User: The target is a bacterial response regulatory domain-containing protein.

Target sequence: MISWKGRESIKPLKILIVDDELLIRWSLTQALSQEGHEVMAVENATKAIDATRHHLFDYIITDLVMPELDGWTVLEFARQNHPSSRVILITAYGAEDTKKIAKERGAWAYIEKPYLIDEIKKIIKQGPQRPQGQNN

Starting nanobody, numbered sequentially: QVQLQESGGGLVQPGGSLRLSCAASGSISRFNAMGWYRQTPGNQRELVATITSGGRTYYADSLKGRFTISRENAENTVYLQMNSLKPEDTAIYYCKYLLIDSGGTPYEYWGQGTQVTVSS

Computed backbone of the complex, before any changes:
Amino acid sequence: MISWKGRESIKPLKILIVDDELLIRWSLTQALSQEGHEVMAVENATKAIDATRHHLFDYIITDLVMPELDGWTVLEFARQNHPSSRVILITAYGAEDTKKIAKERGAWAYIEKPYLIDEIKKIIKQGPQRPQGQNN
Amino acid sequence: QVQLQESGGGLVQPGGSLRLSCAASGSISRFNAMGWYRQTPGNQRELVATITSGGRTYYADSLKGRFTISRENAENTVYLQMNSLKPEDTAIYYCKYLLIDSGGTPYEYWGQGTQVTVSS
């Protein structure tokens, strides 16, 4: 677990990043750690589920399409076993109805690639303990 | 425990086709994903294709369009249809079975592998 102080005085969150691409894991880890959050990054859904056995995460940010198990599996497991964790789904290409399905299955947010890292930061700043408005 | 038996490998000419099968046995009341990996001497196993219990598939980018993974819903068997085979597809092909128990503990099972050789 890595913790460091960001430039803003905010409540540190525990965030799990799940993406099979190293550059994406690195980018998100850097950006969110600079905001003062505790960030863990794993390369697949199996490792994500295993990480949730040892840590309680405020947010789980997962790619939707991954080898073996996918982001739907991460969402389902989190909803059943860790309902306080907010799952953000990210995908390079969504089917026309994928956003609706994500909402129906309890995703906190659905983001299509390419995205601006600030979009993720805005969603995370809407945590239940913080009196901040949305920056959309 | 889960045991995996691959079959369908062999020698084929370039441009030919093969269909690999992987039959799972033992305590197999459910699985979360199954798939195929391949390995050439001196290299790490590389992804070929995977399929979830719900039928969602994933393919390595370089193989998309030539290979198709499928499963029989009534059987614990997955297939890899390999078309337009090239010499660079020569490898040992391994089946992988992935199970996550109710507590989130992952279990991975591998088959012994089946040889695919593409040569004239």

All structures and binding effects here are computed predictions, not measurements.

The first mutant combines A33V and R56K. The binder's A33, in CDR1, rests against the target's E68 and L69, while its R56, in CDR2, contacts W72 and forms a salt bridge with D70. Is this pair an upgrade?

Expert: No, a large predicted downgrade, with no reliable binding pose. Lysine keeps the charge but lacks arginine's flat guanidinium group, which may suit D70 and W72. This mutant alone cannot separate the two mutations. The starting design remains the template, the best design so far.

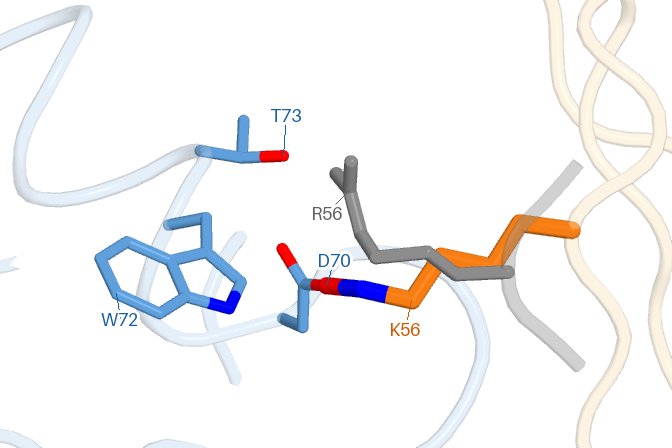
R56K is shown near the target's D70, W72 and T73, with the old side chain gray, the new one orange and target residues blue. Dashes in these pictures mark polar contacts in a single prediction; some don't hold up in repeat predictions, and the text doesn't count them.

User: Would N32G with A33W tighten or loosen the grip? In CDR1, N32 only grazes the target's L69, and A33 meets E68 and L69.

Expert: Loosen it greatly, by prediction, so the template stays. No convincing complex emerges. Tryptophan may be too bulky against this target loop, and glycine may make CDR1 floppier, but either could be responsible.

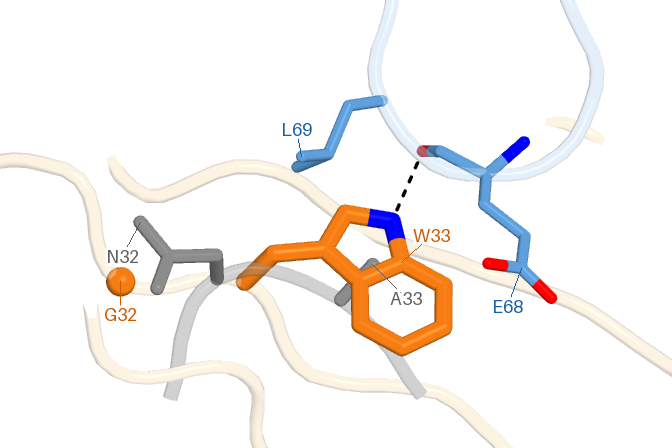
A33W and N32G are shown with the target's E68 and L69.

User: The binder's Y58, in CDR2, lies against the target's V65, M66 and P67. Does Y58G hurt or help binding?

Expert: It hurts in the prediction, and is dropped. Glycine makes no lasting contact, and the binder also loses the packing of L47 on P67 and of K96 on E68. The ring probably covers this nonpolar stretch and helps seat the neighbouring contacts.

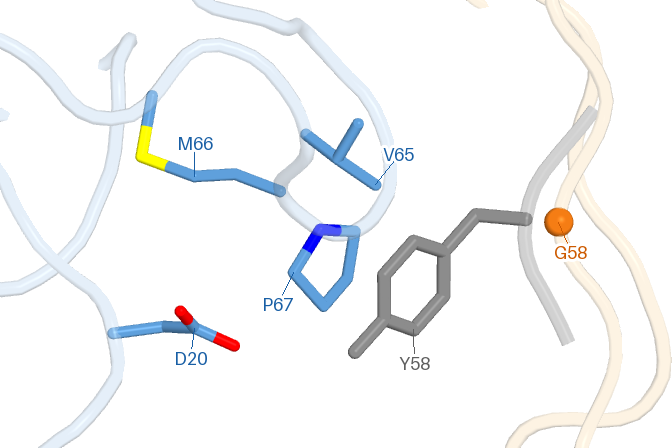
Y58G is shown with the target's D20, V65, M66 and P67.

User: Summarise the consequence of A33L with G104F. A33 sits on the target's E68 and L69, and G104, in CDR3, brushes I49, D50, R53 and F77.

Expert: Sharply reduced predicted binding, leaving the template unchanged. The mutant finds no dependable pose. Both mutations add bulk where a very small residue already reaches the target, so crowding at either site is plausible.

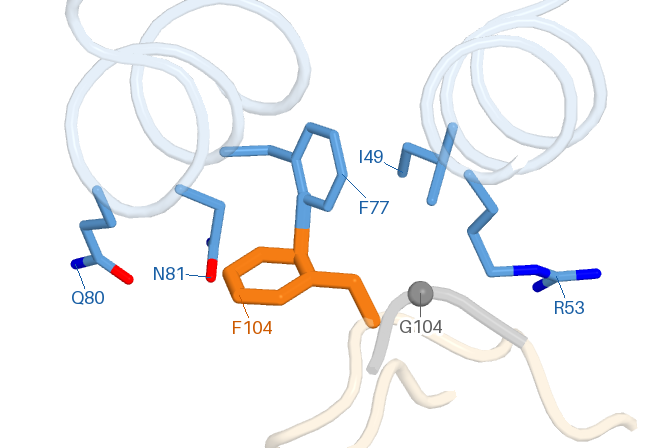
G104F is shown with the target's I49, R53, F77, Q80 and N81.

User: Relative to the template, would Y58I raise or lower binding? It replaces the ring lying on the target's V65, M66 and P67.

Expert: Lower it, most likely by a lot, so tyrosine stays. No credible pose is predicted. Isoleucine is hydrophobic, but its branched shape presumably cannot reproduce the broad, flat face of the ring.

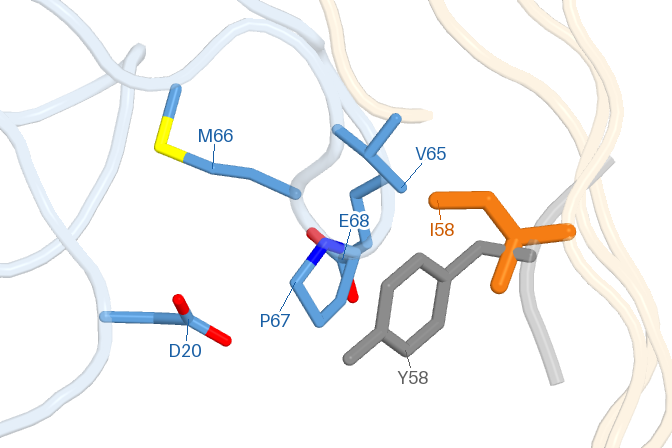
Y58I is shown with the target's D20, V65, M66, P67 and E68.

User: R56 pairs with the target's D70 and leans on W72. After R56D, how well does the nanobody bind?

Expert: Probably far less well, and the mutation is discarded. The prediction yields no trustworthy complex. Aspartate would put a negative charge near D70 in place of the salt bridge, and is likely too short to cover W72.

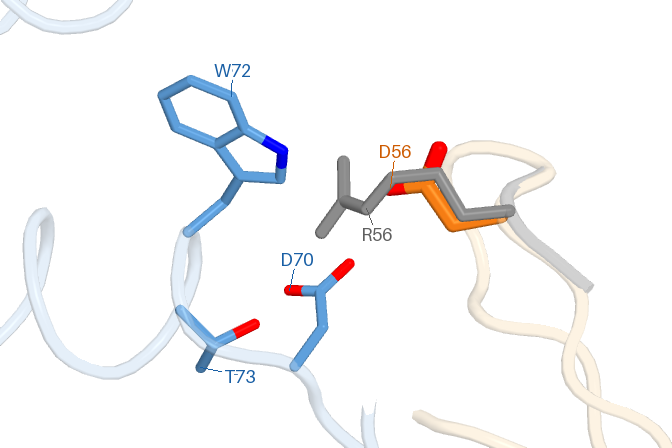
R56D is laid onto the earlier design's pose, beside the target's D70, W72 and T73.

User: K96, in the binder's CDR3, touches the target's E68 and forms a salt bridge with it. Is K96H an upgrade?

Expert: No, a steep predicted downgrade, so lysine is kept. No pose can be assigned with confidence. Histidine is shorter and mostly uncharged at neutral pH, which probably leaves E68 without its countercharge.

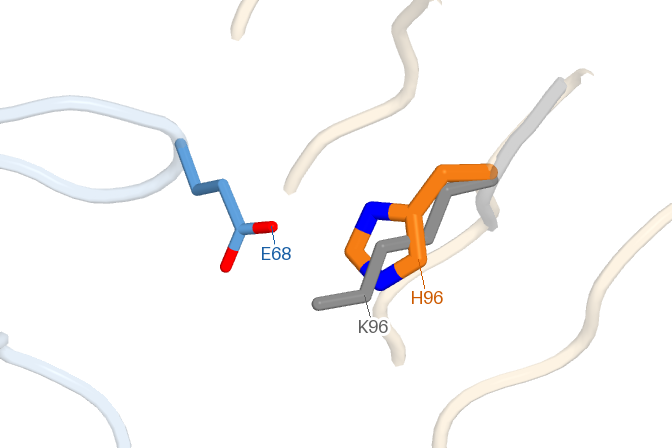
K96H is laid onto the earlier design's pose, beside the target's E68.

User: Would A33V with Y107N tighten or loosen the grip? A33 contacts the target's E68 and L69, while Y107, in CDR3, has no consistent contact.

Expert: Tighten it, according to the prediction, and this mutant becomes the template. V33 still meets E68 and L69, and N107 makes no stable contact either. Elsewhere, the binder's F31 gains packing on Q80, and its I100 on F77.

Valine may fill the space against the loop more snugly, or N107 may alter how CDR3 sits, but neither mutation is tested alone. Since valine is tolerated here, R56K becomes the likelier culprit in the first mutant, although the backgrounds also differ at 107.

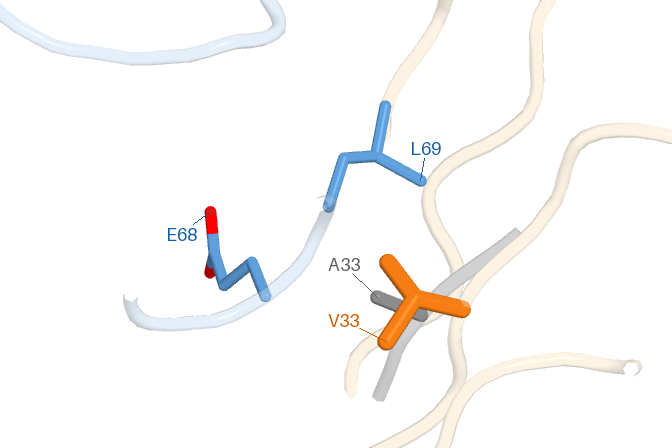
A33V is shown with the target's E68 and L69.

User: On this template, does Y58L hurt or help? The tyrosine still covers the target's V65, M66 and P67.

Expert: It is predicted to hurt badly, and is not carried forward. No well-defined complex forms. Leucine branches farther from the backbone than isoleucine yet does no better, suggesting that a greasy side chain alone is insufficient.

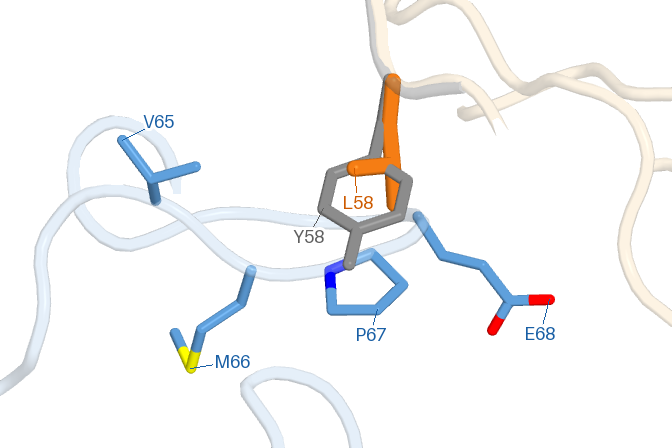
Y58L is laid onto the earlier design's pose, beside the target's V65, M66, P67 and E68.

User: Summarise the consequence of Y58Q, which swaps the ring on that same V65 to P67 stretch for an amide.

Expert: Greatly reduced binding is expected, so the template stands. Again there is no reliable pose. Glutamine offers hydrogen bonds but little nonpolar surface. All four replacements remove the aromatic ring, which is probably what matters, though the contacts do not explain why glycine suffers least.

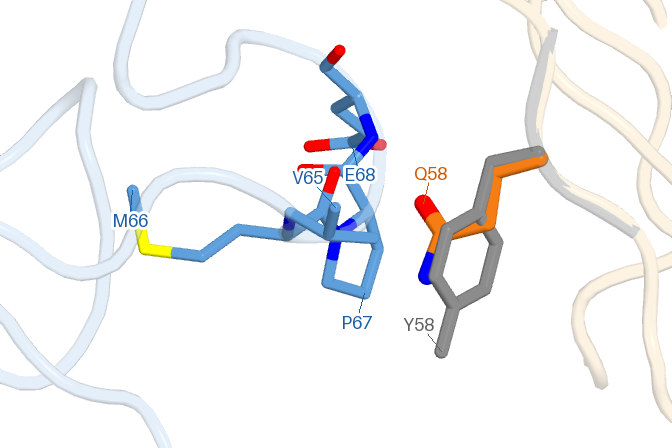
Y58Q is laid onto the earlier design's pose, beside the target's V65, M66, P67 and E68.

User: In the template, P106 of CDR3 rests on the target's T46 and D50. Would P106T raise or lower binding?

Expert: Lower it, most likely, so proline stays. Threonine keeps the modelled contact with T46 but loses D50. Proline's ring probably both fits this helix surface and stiffens CDR3.

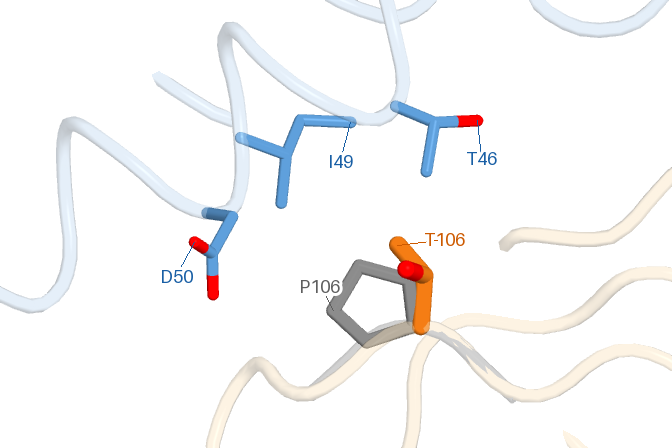
P106T is shown with the target's T46, I49 and D50.

User: The template's F31, in CDR1, nestles against the target's T73, E76, F77 and Q80. After F31D, how well does it bind?

Expert: Probably much less well, and the template is retained. No convincing pose is found. Aspartate gives up the ring that covers this helix patch, and its charge may also repel E76.

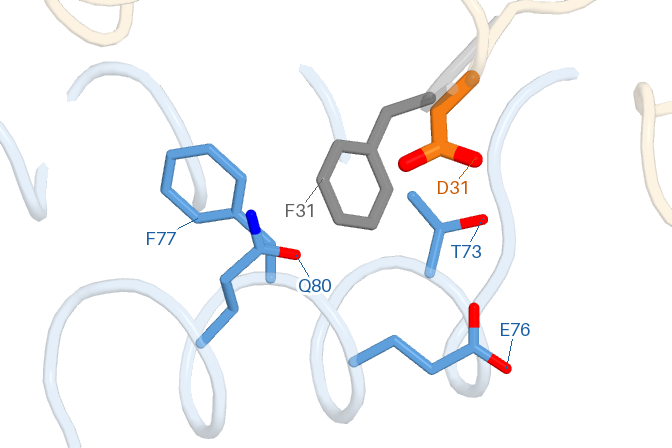
F31D is laid onto the earlier design's pose, beside the target's T73, E76, F77 and Q80.

User: Next door in CDR1, R30 hydrogen-bonds to the target's Q80. Is R30I an upgrade?

Expert: No, a large predicted downgrade, so arginine remains. The mutant has no dependable pose. Isoleucine's side chain cannot make that hydrogen bond, though one lost bond may not fully explain so large a drop.

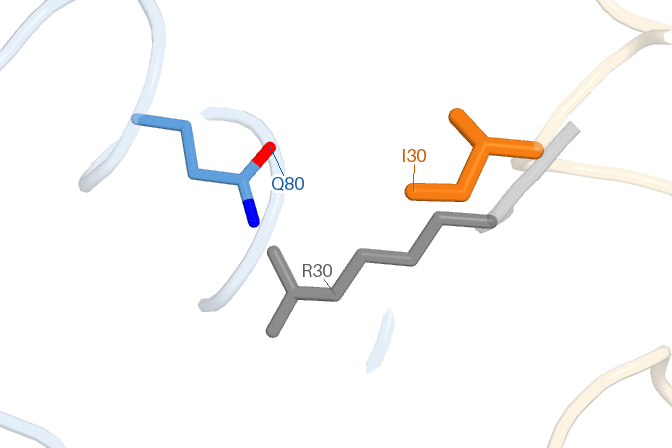
R30I is shown with the target's Q80.

User: Would F31S tighten or loosen the grip? It changes the phenylalanine that meets the target's T73, E76, F77 and Q80.

Expert: Loosen it considerably in the prediction, and it is set aside. Serine makes no persistent contact, and the binder's I100 loses F77. R56 leaves W72 and the like-charged R105 of the target, and instead hydrogen-bonds to the backbone of M66 and E68.

Because neutral serine also fares poorly, losing the ring probably explains much of the F31D result too, without needing charge repulsion.

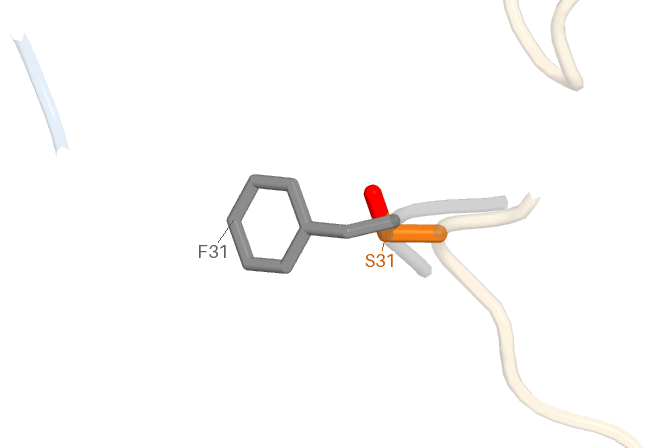
For F31S, the old binder is laid onto the new pose, with no target residue close enough to be drawn.

User: G54, in the binder's CDR2, has no regular contact with the target. Does G54A hurt or help?

Expert: It helps in the prediction, and becomes the template. Alanine makes no regular contact either, so the contacts do not explain the gain. It might restrict the flexibility of CDR2, which carries R56 and Y58.

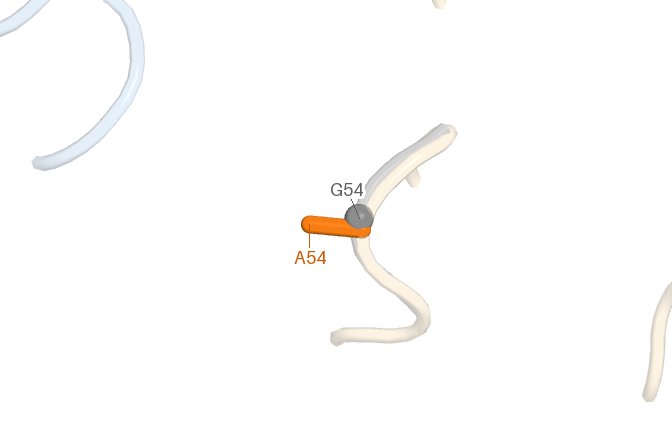
G54A is shown, with no target residue close enough to be drawn.

User: Which design is best overall, and what does this target want from a binder?

Expert: The best carries A33V, G54A and Y107N. It is predicted to bind far better than the start, with moderate confidence in the modelled interface.

Final sequence: QVQLQESGGGLVQPGGSLRLSCAASGSISRFNVMGWYRQTPGNQRELVATITSAGRTYYADSLKGRFTISRENAENTVYLQMNSLKPEDTAIYYCKYLLIDSGGTPNEYWGQGTQVTVSS

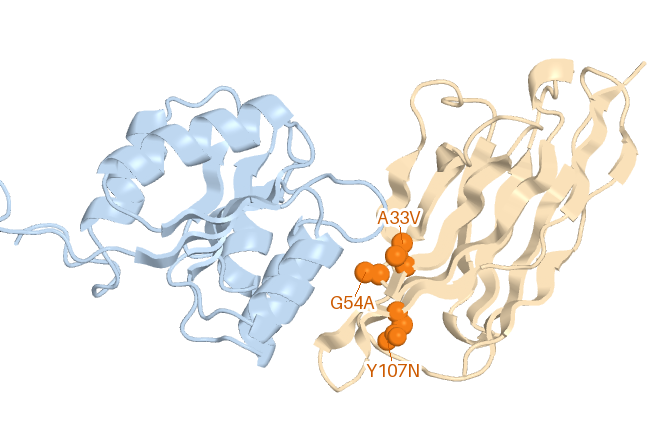
The whole final complex is shown with the target pale blue, the binder pale orange and side chains that differ from the start as orange spheres.

The predictions favor a close fit around the target's V65 to D70 loop. Its E68 takes a salt bridge from the binder's K96 and hydrogen bonds from Y37 and, through its backbone, T50, while V33 and L98 cover E68 and L69. On either side, the favored residues are tyrosine at 58, over V65 to P67, and arginine at 56, against D70 and W72.

On the target's helices, they favor phenylalanine at 31 against T73, E76, F77 and Q80, arginine at 30 to bond with Q80, and proline at 106 on T46 and D50. The binder's I100 also covers I49, L69 and F77, and T105 hydrogen-bonds to R53, though these two, like Y37, T50 and L98, are never varied.

The predictions argue against removing the rings at 31, 58 or 106, replacing the long, positive side chains at 30, 56 or 96, and placing acids opposite D70 or E76. Large residues at 33 or 104 are also suspect, though they appear only in double mutants.